Client: My target is an RNA-binding protein from Desulfobulbaceae bacterium A2: MCQIRVVLEEDGKQTTVMEQVTGLEVARDGVRLSTFFEAPLILPAVRISRIDFLAGTVVLTGEHADATTS

The starting antibody Fv, numbered sequentially along each chain, is: VH: EVQLQESGPSLVKPSQTLSLTCSVTGVSITSKFLNWIRKFPGNKFEYMGYIFTKRLKYYNPSLKSRISFTRDTSKNQFYLKLNSVTTEDTATYYCAIGTLSIWGAGTTVTVSS VL: DVVMTQSPVSLPVSLGDQASISCRSSQSLLDGFGNQNLHWFLQKPGQSPKLLIYKASNRVSGVPDRFSGSGSGTDFTFKISRVEAEDLGVYFCFQLYELPVTFGGGTKLEIK

Backbone model:
Amino acid sequence: MCQIRVVLEEDGKQTTVMEQVTGLEVARDGVRLSTFFEAPLILPAVRISRIDFLAGTVVLTGEHADATTS
Amino acid sequence: EVQLQESGPSLVKPSQTLSLTCSVTGVSITSKFLNWIRKFPGNKFEYMGYIFTKRLKYYNPSLKSRISFTRDTSKNQFYLKLNSVTTEDTATYYCAIGTLSIWGAGTTVTVSS
Amino acid sequence: DVVMTQSPVSLPVSLGDQASISCRSSQSLLDGFGNQNLHWFLQKPGQSPKLLIYKASNRVSGVPDRFSGSGSGTDFTFKISRVEAEDLGVYFCFQLYELPVTFGGGTKLEIK
Repeated sequence: MCQIRVVLEEDGKQTTVMEQVTGLEVARDGVRLSTFFEAPLILPAVRISRIDFLAGTVVLTGEHADATTS
Repeated sequence: EVQLQESGPSLVKPSQTLSLTCSVTGVSITSKFLNWIRKFPGNKFEYMGYIFTKRLKYYNPSLKSRISFTRDTSKNQFYLKLNSVTTEDTATYYCAIGTLSIWGAGTTVTVSS
Repeated sequence: DVVMTQSPVSLPVSLGDQASISCRSSQSLLDGFGNQNLHWFLQKPGQSPKLLIYKASNRVSGVPDRFSGSGSGTDFTFKISRVEAEDLGVYFCFQLYELPVTFGGGTKLEIK
């Protein structure tokens, strides 16, 4: 079974946001993540940076990430 | 077994800063959404916001200028500061994790002269 | 903000009765995956809130099957098929479709 994992990347480091994600909905105000077993999780002010289909990983970053934050 | 416990003062004077701690046992807070909620007299709940990392936080716009969240993963604790309190901030304060799936029992804070 | 309207405010019952609680939202809580982002919890005096139903109709693990939820869009219902003494307390709906999270005003389930 493919296990989809969503991570947040900050300053080159990744933090796992959610595992076993069944859906990701991009909305104007952020991203909504769905699983089978919980209420959906809402992340304001993030965007998809990249998706690695082989690893089953979606990488999020802050919306309009500021180059001065580090 | 996952447990959350709120702690802090039960009485705060107007204009002061309310500081509360949520202590978590049974799970690491590192990859968890860490929420604060309050209940006013009359069973009216208000969502205050969450912290996930120091850079990924949400504050309810109704509180944004007065509220801040921090966490300490080494102590497995997260914190609420609410500045410039008034009697309208009298409420029971709860912490919760995830998508509000597990809550603490709450701590009652009265704002009074 | 999404306004949540819950009724009744107080629901007196006899043990063994069915109980029914209504929750209405000011906008649809349906997402693009077909989830109804309306959830229910119970709070007893002096205790932590306990999540019972998520996504309108899914029972949290360990919640007895006498508890059920239904509804779609803006209109939702929570039911207890046969009320037991341990079920007494205040029931709340809440939405997690958009931030901030918002809550119904509560329904007190009590013995008449």

Consultant: The structures and binding effects I describe are all predictions, not measurements.

Client: In CDR-H2, VH Leu56 packs on target Leu8. How does the Leu56→Tyr mutant compare with the starting design?

Consultant: It is predicted to bind better and becomes the parent. Tyrosine keeps Leu8, reaches target Leu43 and Val46, and hydrogen-bonds to the Pro44 backbone. That reach may outweigh the loss of VH Tyr50 and Tyr58 packing on Pro44.

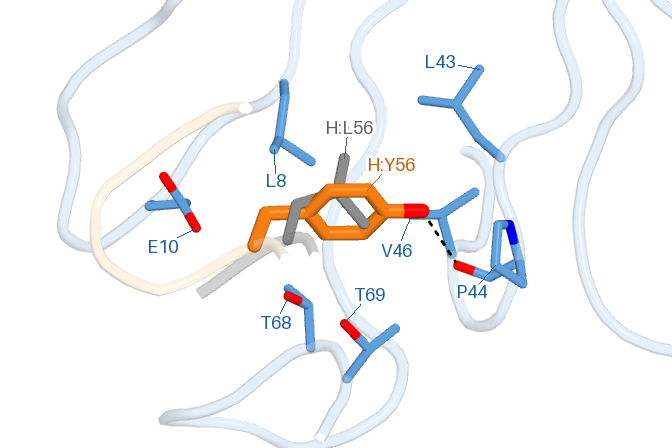
VH Leu56→Tyr near target Leu8, Leu43, Pro44 and Val46, with the old side chain gray, the new one orange and target residues blue. Throughout, dashed lines are the polar contacts of just the one model drawn; the discussion ignores those that don't recur across predictions.

Client: VL Tyr97, in CDR-L3, packs on target Arg32 and hydrogen-bonds to it through its own backbone. Is binding up, down or flat after Tyr97→Trp?

Consultant: Flat, by prediction, so tyrosine stays. Both contacts survive, suggesting either ring serves.

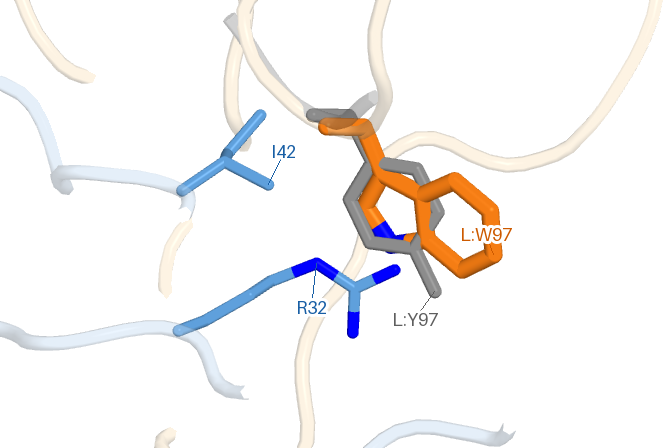
VL Tyr97→Trp beside target Arg32 and Ile42.

Client: VL Lys55, in CDR-L2, hydrogen-bonds to the target's Thr35 backbone and packs on Pro40. Is Lys55→His favourable?

Consultant: It is predicted to be unfavourable, and lysine stays. Histidine keeps Pro40 but loses the hydrogen bond, probably because it lacks lysine's reach.

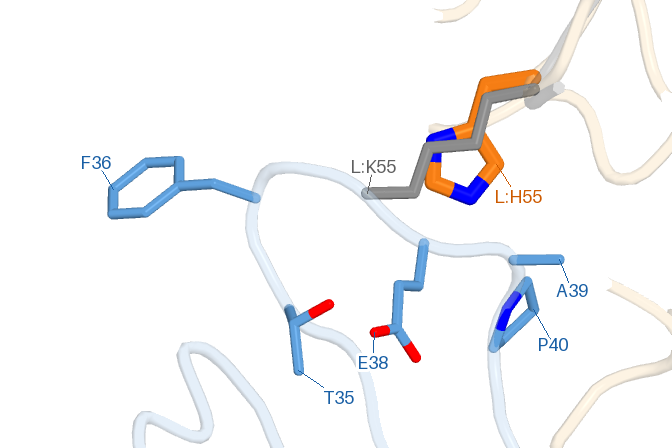
VL Lys55→His near target Thr35 and Pro40.

Client: VH Ser31, in CDR-H1, only grazes target Thr15 and Thr16. How does Ser31→Glu compare with the parent?

Consultant: Predicted binding is better, and this is the new parent. Glutamate packs on both threonines and hydrogen-bonds to the Thr16 backbone, apparently spanning a gap to this strand that serine leaves open.

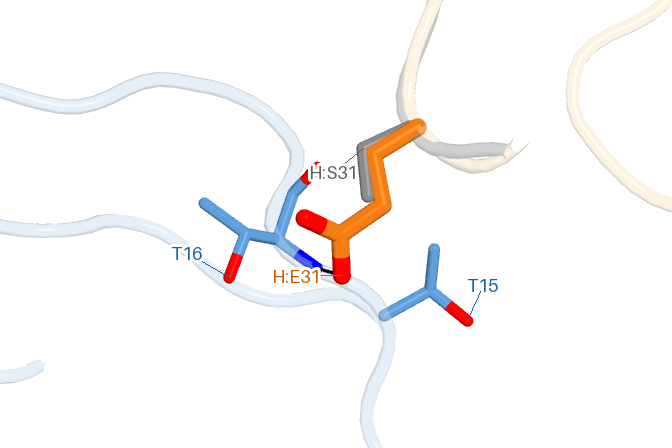
VH Ser31→Glu beside target Thr15 and Thr16.

Client: VH Lys57, in CDR-H2, brushes target Thr68. Which way does Lys57→His move binding?

Consultant: The prediction is flat, so lysine remains. Histidine packs on Thr68 and VH Tyr58 regains target Pro44, but these contacts seem to add little.

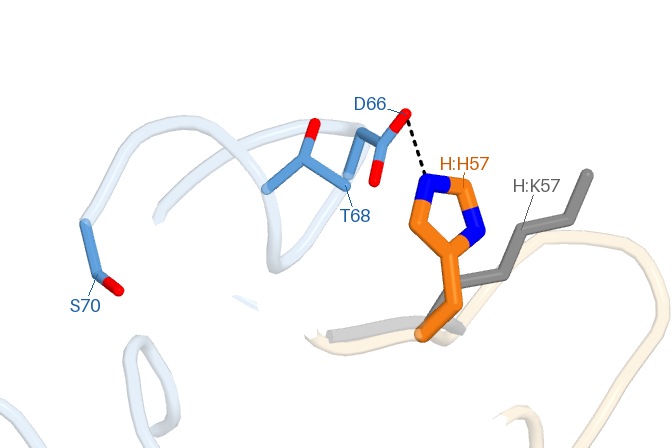
VH Lys57→His near target Asp66, Thr68 and Ser70.

Client: Nearby, VH Tyr59 hardly reaches target Ser70. Is Tyr59→Met favourable or unfavourable?

Consultant: Neither; it looks neutral in the model and is not kept. Methionine is equally peripheral, and VH Tyr50 loses its hydrogen bond to the target's Ile42 backbone without evident cost.

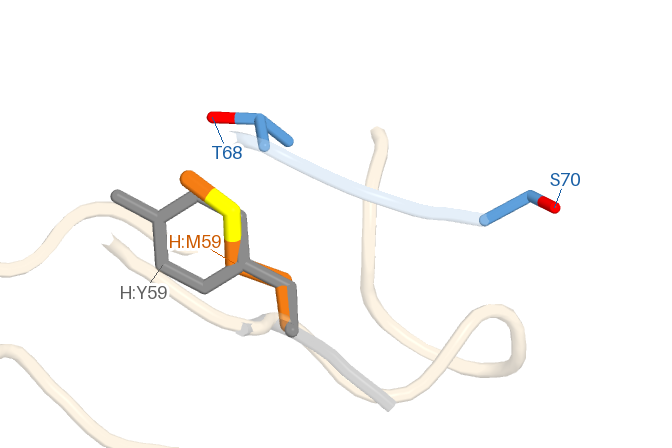
VH Tyr59→Met near target Thr68 and Ser70.

Client: VH Tyr56 packs on target Leu8, Leu43 and Val46 and bonds to the Pro44 backbone. How does Tyr56→Pro compare?

Consultant: It is predicted to bind far worse, so the parent stands. Proline retains only Leu43. VH Arg55 also loses its salt bridge to target Asp11, VH Thr53 its packing on Glu10, and VH Glu31 its bond to Thr16. Such widespread losses suggest that proline's constrained backbone distorts CDR-H2.

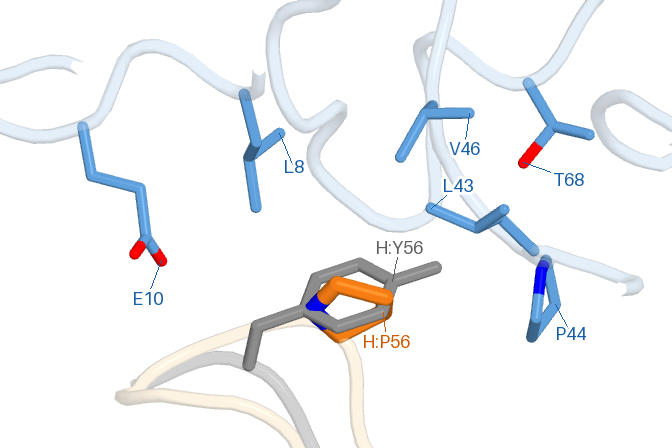
VH Tyr56→Pro near target Leu8, Glu10, Leu43 and Pro44.

Client: VL Leu99, in CDR-L3, rests on target Ile42 and Pro44. Up, down or flat for Leu99→Trp?

Consultant: Computed binding is down, and leucine stays. Tryptophan keeps both contacts and adds a hydrogen bond to the Ile42 backbone, so the contacts don't explain the drop. Its bulk may fit poorly.

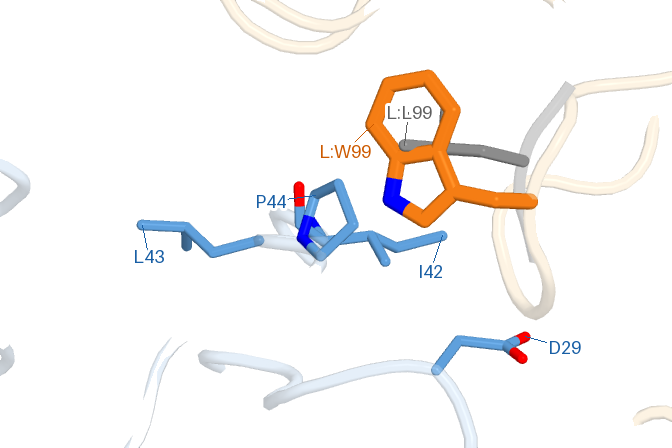
VL Leu99→Trp beside target Ile42, Leu43 and Pro44.

Client: VH Thr99, in CDR-H3, packs against target Ala39 and Leu41. Does Thr99→Val help or hurt?

Consultant: Neither, in the prediction, so threonine remains. Valine has nearly the same shape and preserves both contacts, which suggests the hydroxyl matters little in this parent.

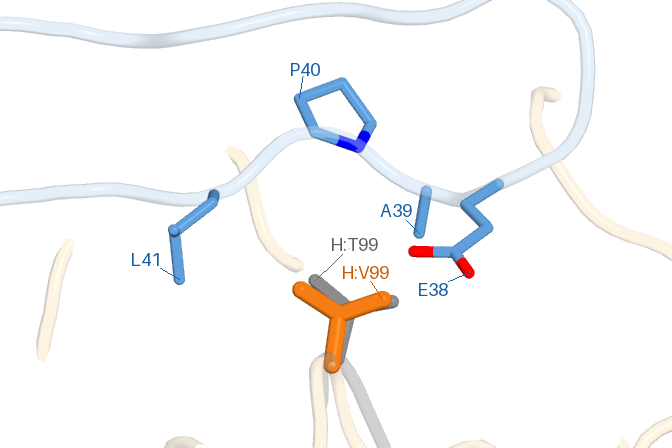
VH Thr99→Val near target Ala39, Pro40 and Leu41.

Client: VL Asn37, in CDR-L1, sits against target Pro40. How does the Asn37→His mutant compare?

Consultant: It is expected to bind worse and is dropped. Histidine touches target Arg32 as well as Pro40, but VL Lys55 loses its own Pro40 contact. The larger side chain may crowd this spot.

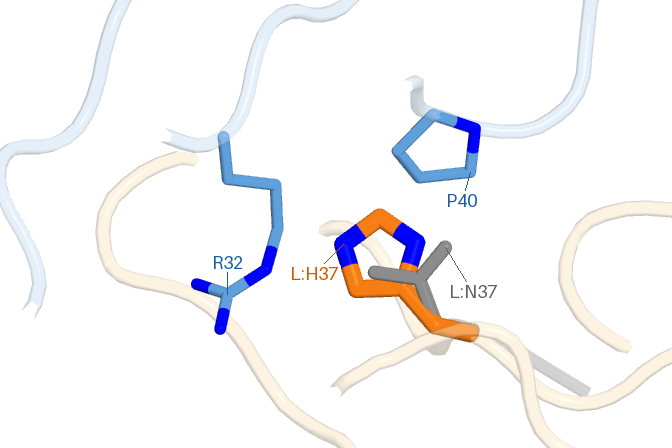
VL Asn37→His beside target Arg32 and Pro40.

Client: In the same loop, VL Phe33 lies on target Gly23, Leu24 and Glu25. Is binding up, down or flat after Phe33→Arg?

Consultant: Flat in the model, so the parent is unchanged. Arginine keeps only Gly23 and hydrogen-bonds to the target's Thr22 backbone, forming no salt bridge with Glu25. The aromatic packing appears dispensable.

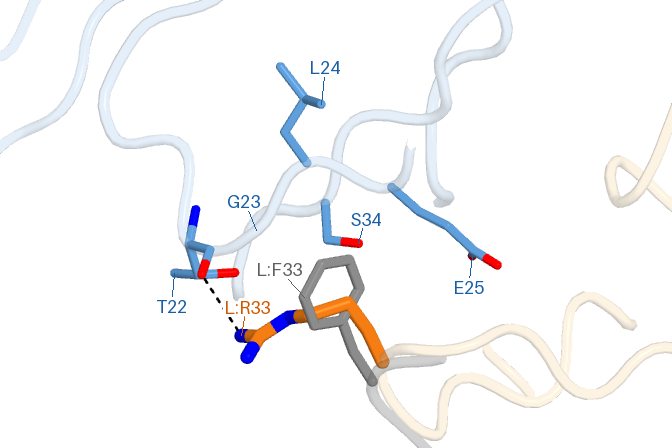
VL Phe33→Arg near target Thr22, Gly23 and Glu25.

Client: Is VL Phe33→Asn, replacing that same ring on target Gly23 through Glu25, favourable?

Consultant: It is predicted to be favourable and becomes the parent. Asparagine touches only Gly23, while VL Asn35 gains target Pro40 and VH Thr99 bonds to the Ala39 backbone. A small polar residue may let the interface settle, though the arginine mutant also gains the Asn35 contact, so the cause is uncertain.

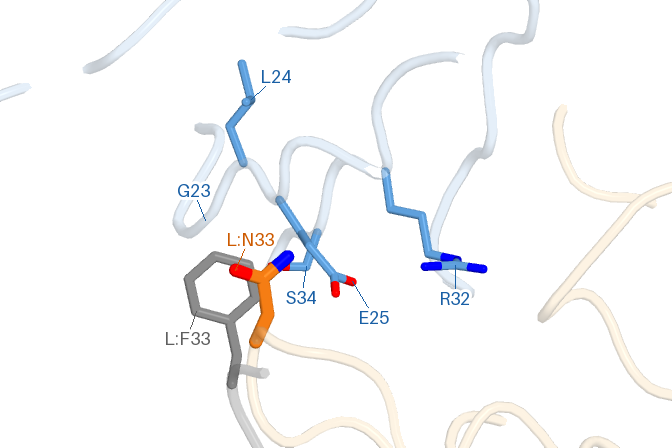
VL Phe33→Asn near target Gly23, Leu24 and Glu25.

Client: VL Asn37 still packs on target Pro40. How does Asn37→Met compare with this parent?

Consultant: Predicted binding is far worse, so asparagine stays. Like histidine, methionine touches both Pro40 and target Arg32. VH Thr99, VL His39 and VL Leu96 pick up Pro40, but VL Asn35 loses it and VL Asn33 leaves Gly23. Again, a larger residue seems to unsettle its neighbours.

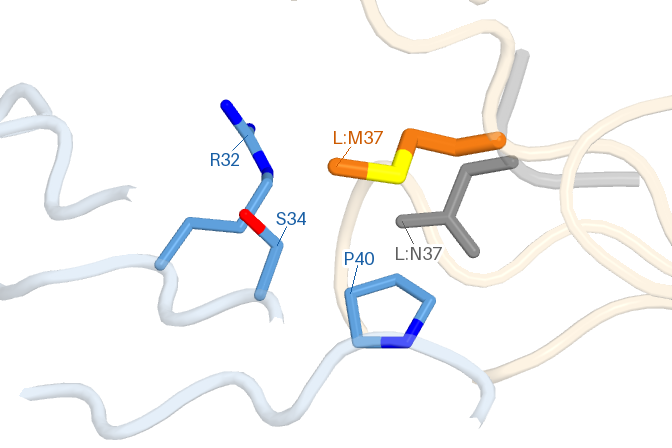
VL Asn37→Met near target Arg32, Ser34 and Pro40.

Client: Back at VH Tyr59, with its glancing contact to target Ser70, which way does Tyr59→His go?

Consultant: Predicted binding is flat, and tyrosine is retained. Histidine makes no steady target contact, as befits a peripheral position. VH Thr99 loses its bond to target Ala39 without apparent penalty.

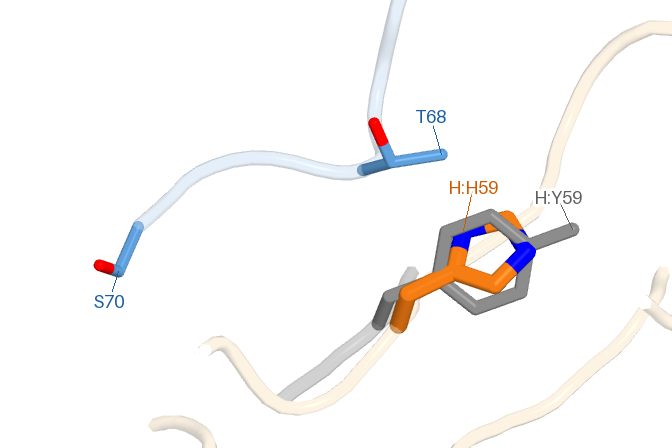
VH Tyr59→His near target Thr68 and Ser70.

Client: VH Tyr56 now touches target Thr69, alongside Leu8, Leu43, Val46 and the Pro44 backbone. Is Tyr56→Asn favourable or unfavourable?

Consultant: Neither; it is computed to be neutral, so tyrosine stays. Asparagine keeps only Leu8, while VH Tyr50 regains Pro44 and may compensate. The contacts don't fully explain this, but tyrosine's reach looks optional, and proline's penalty more likely reflects its backbone.

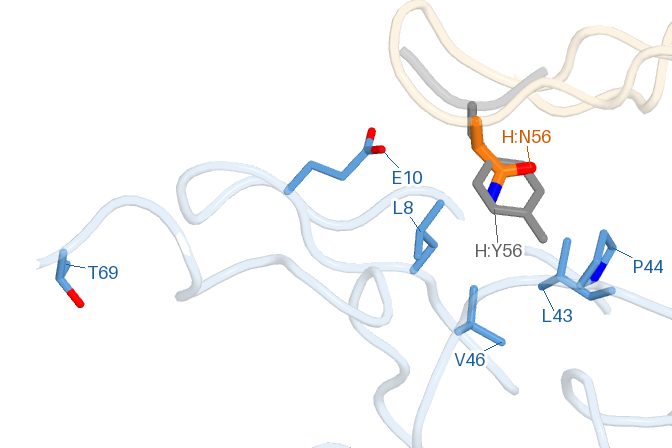
VH Tyr56→Asn near target Leu8, Leu43, Pro44 and Val46.

Client: Which design comes out best overall?

Consultant: The one carrying VH Leu56→Tyr, VH Ser31→Glu and VL Phe33→Asn. It has a confidently modelled interface and is predicted to bind far better than the starting design: VH: EVQLQESGPSLVKPSQTLSLTCSVTGVSITEKFLNWIRKFPGNKFEYMGYIFTKRYKYYNPSLKSRISFTRDTSKNQFYLKLNSVTTEDTATYYCAIGTLSIWGAGTTVTVSS VL: DVVMTQSPVSLPVSLGDQASISCRSSQSLLDGNGNQNLHWFLQKPGQSPKLLIYKASNRVSGVPDRFSGSGSGTDFTFKISRVEAEDLGVYFCFQLYELPVTFGGGTKLEIK

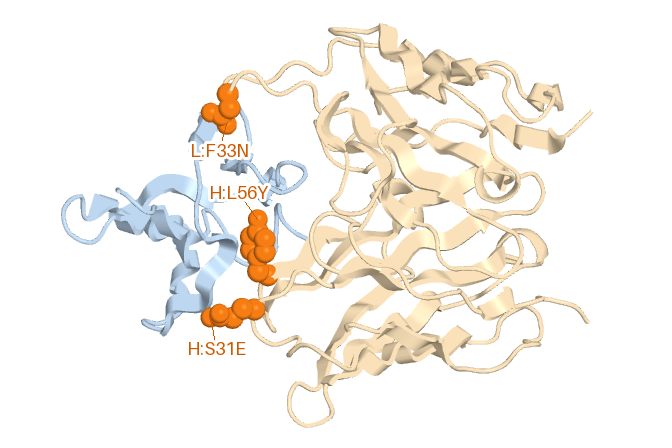
The final complex, with the target pale blue, the binder pale orange and side chains that differ from the start as orange spheres.

Client: What does this target want from a binder?

Consultant: The predictions favour covering its hydrophobic strand residues, Leu8, Val17, Leu41 and Leu43, while hydrogen-bonding to exposed backbone. VH Phe33 and Phe52 supply much of that cover, and VH Thr53 and Arg55 engage target Glu10 and Asp11, though none of these is substituted here. At VH 56, tyrosine beats leucine and asparagine does about as well as tyrosine. At VH 31, glutamate is preferred for reaching target Thr16.

Around the target's Thr35 to Pro40 loop, the models favour a long hydrogen-bond donor, lysine, at VL 55 and a compact asparagine at VL 37. They also prefer a small polar residue at VL 33 and leucine at VL 99, and accept either tyrosine or tryptophan against target Arg32 at VL 97. VH 57, 59 and 99 tolerate the substitutions tried.

The predictions argue against proline at VH 56, histidine at VL 55, and extra bulk at VL 37 or VL 99, even where it adds contacts.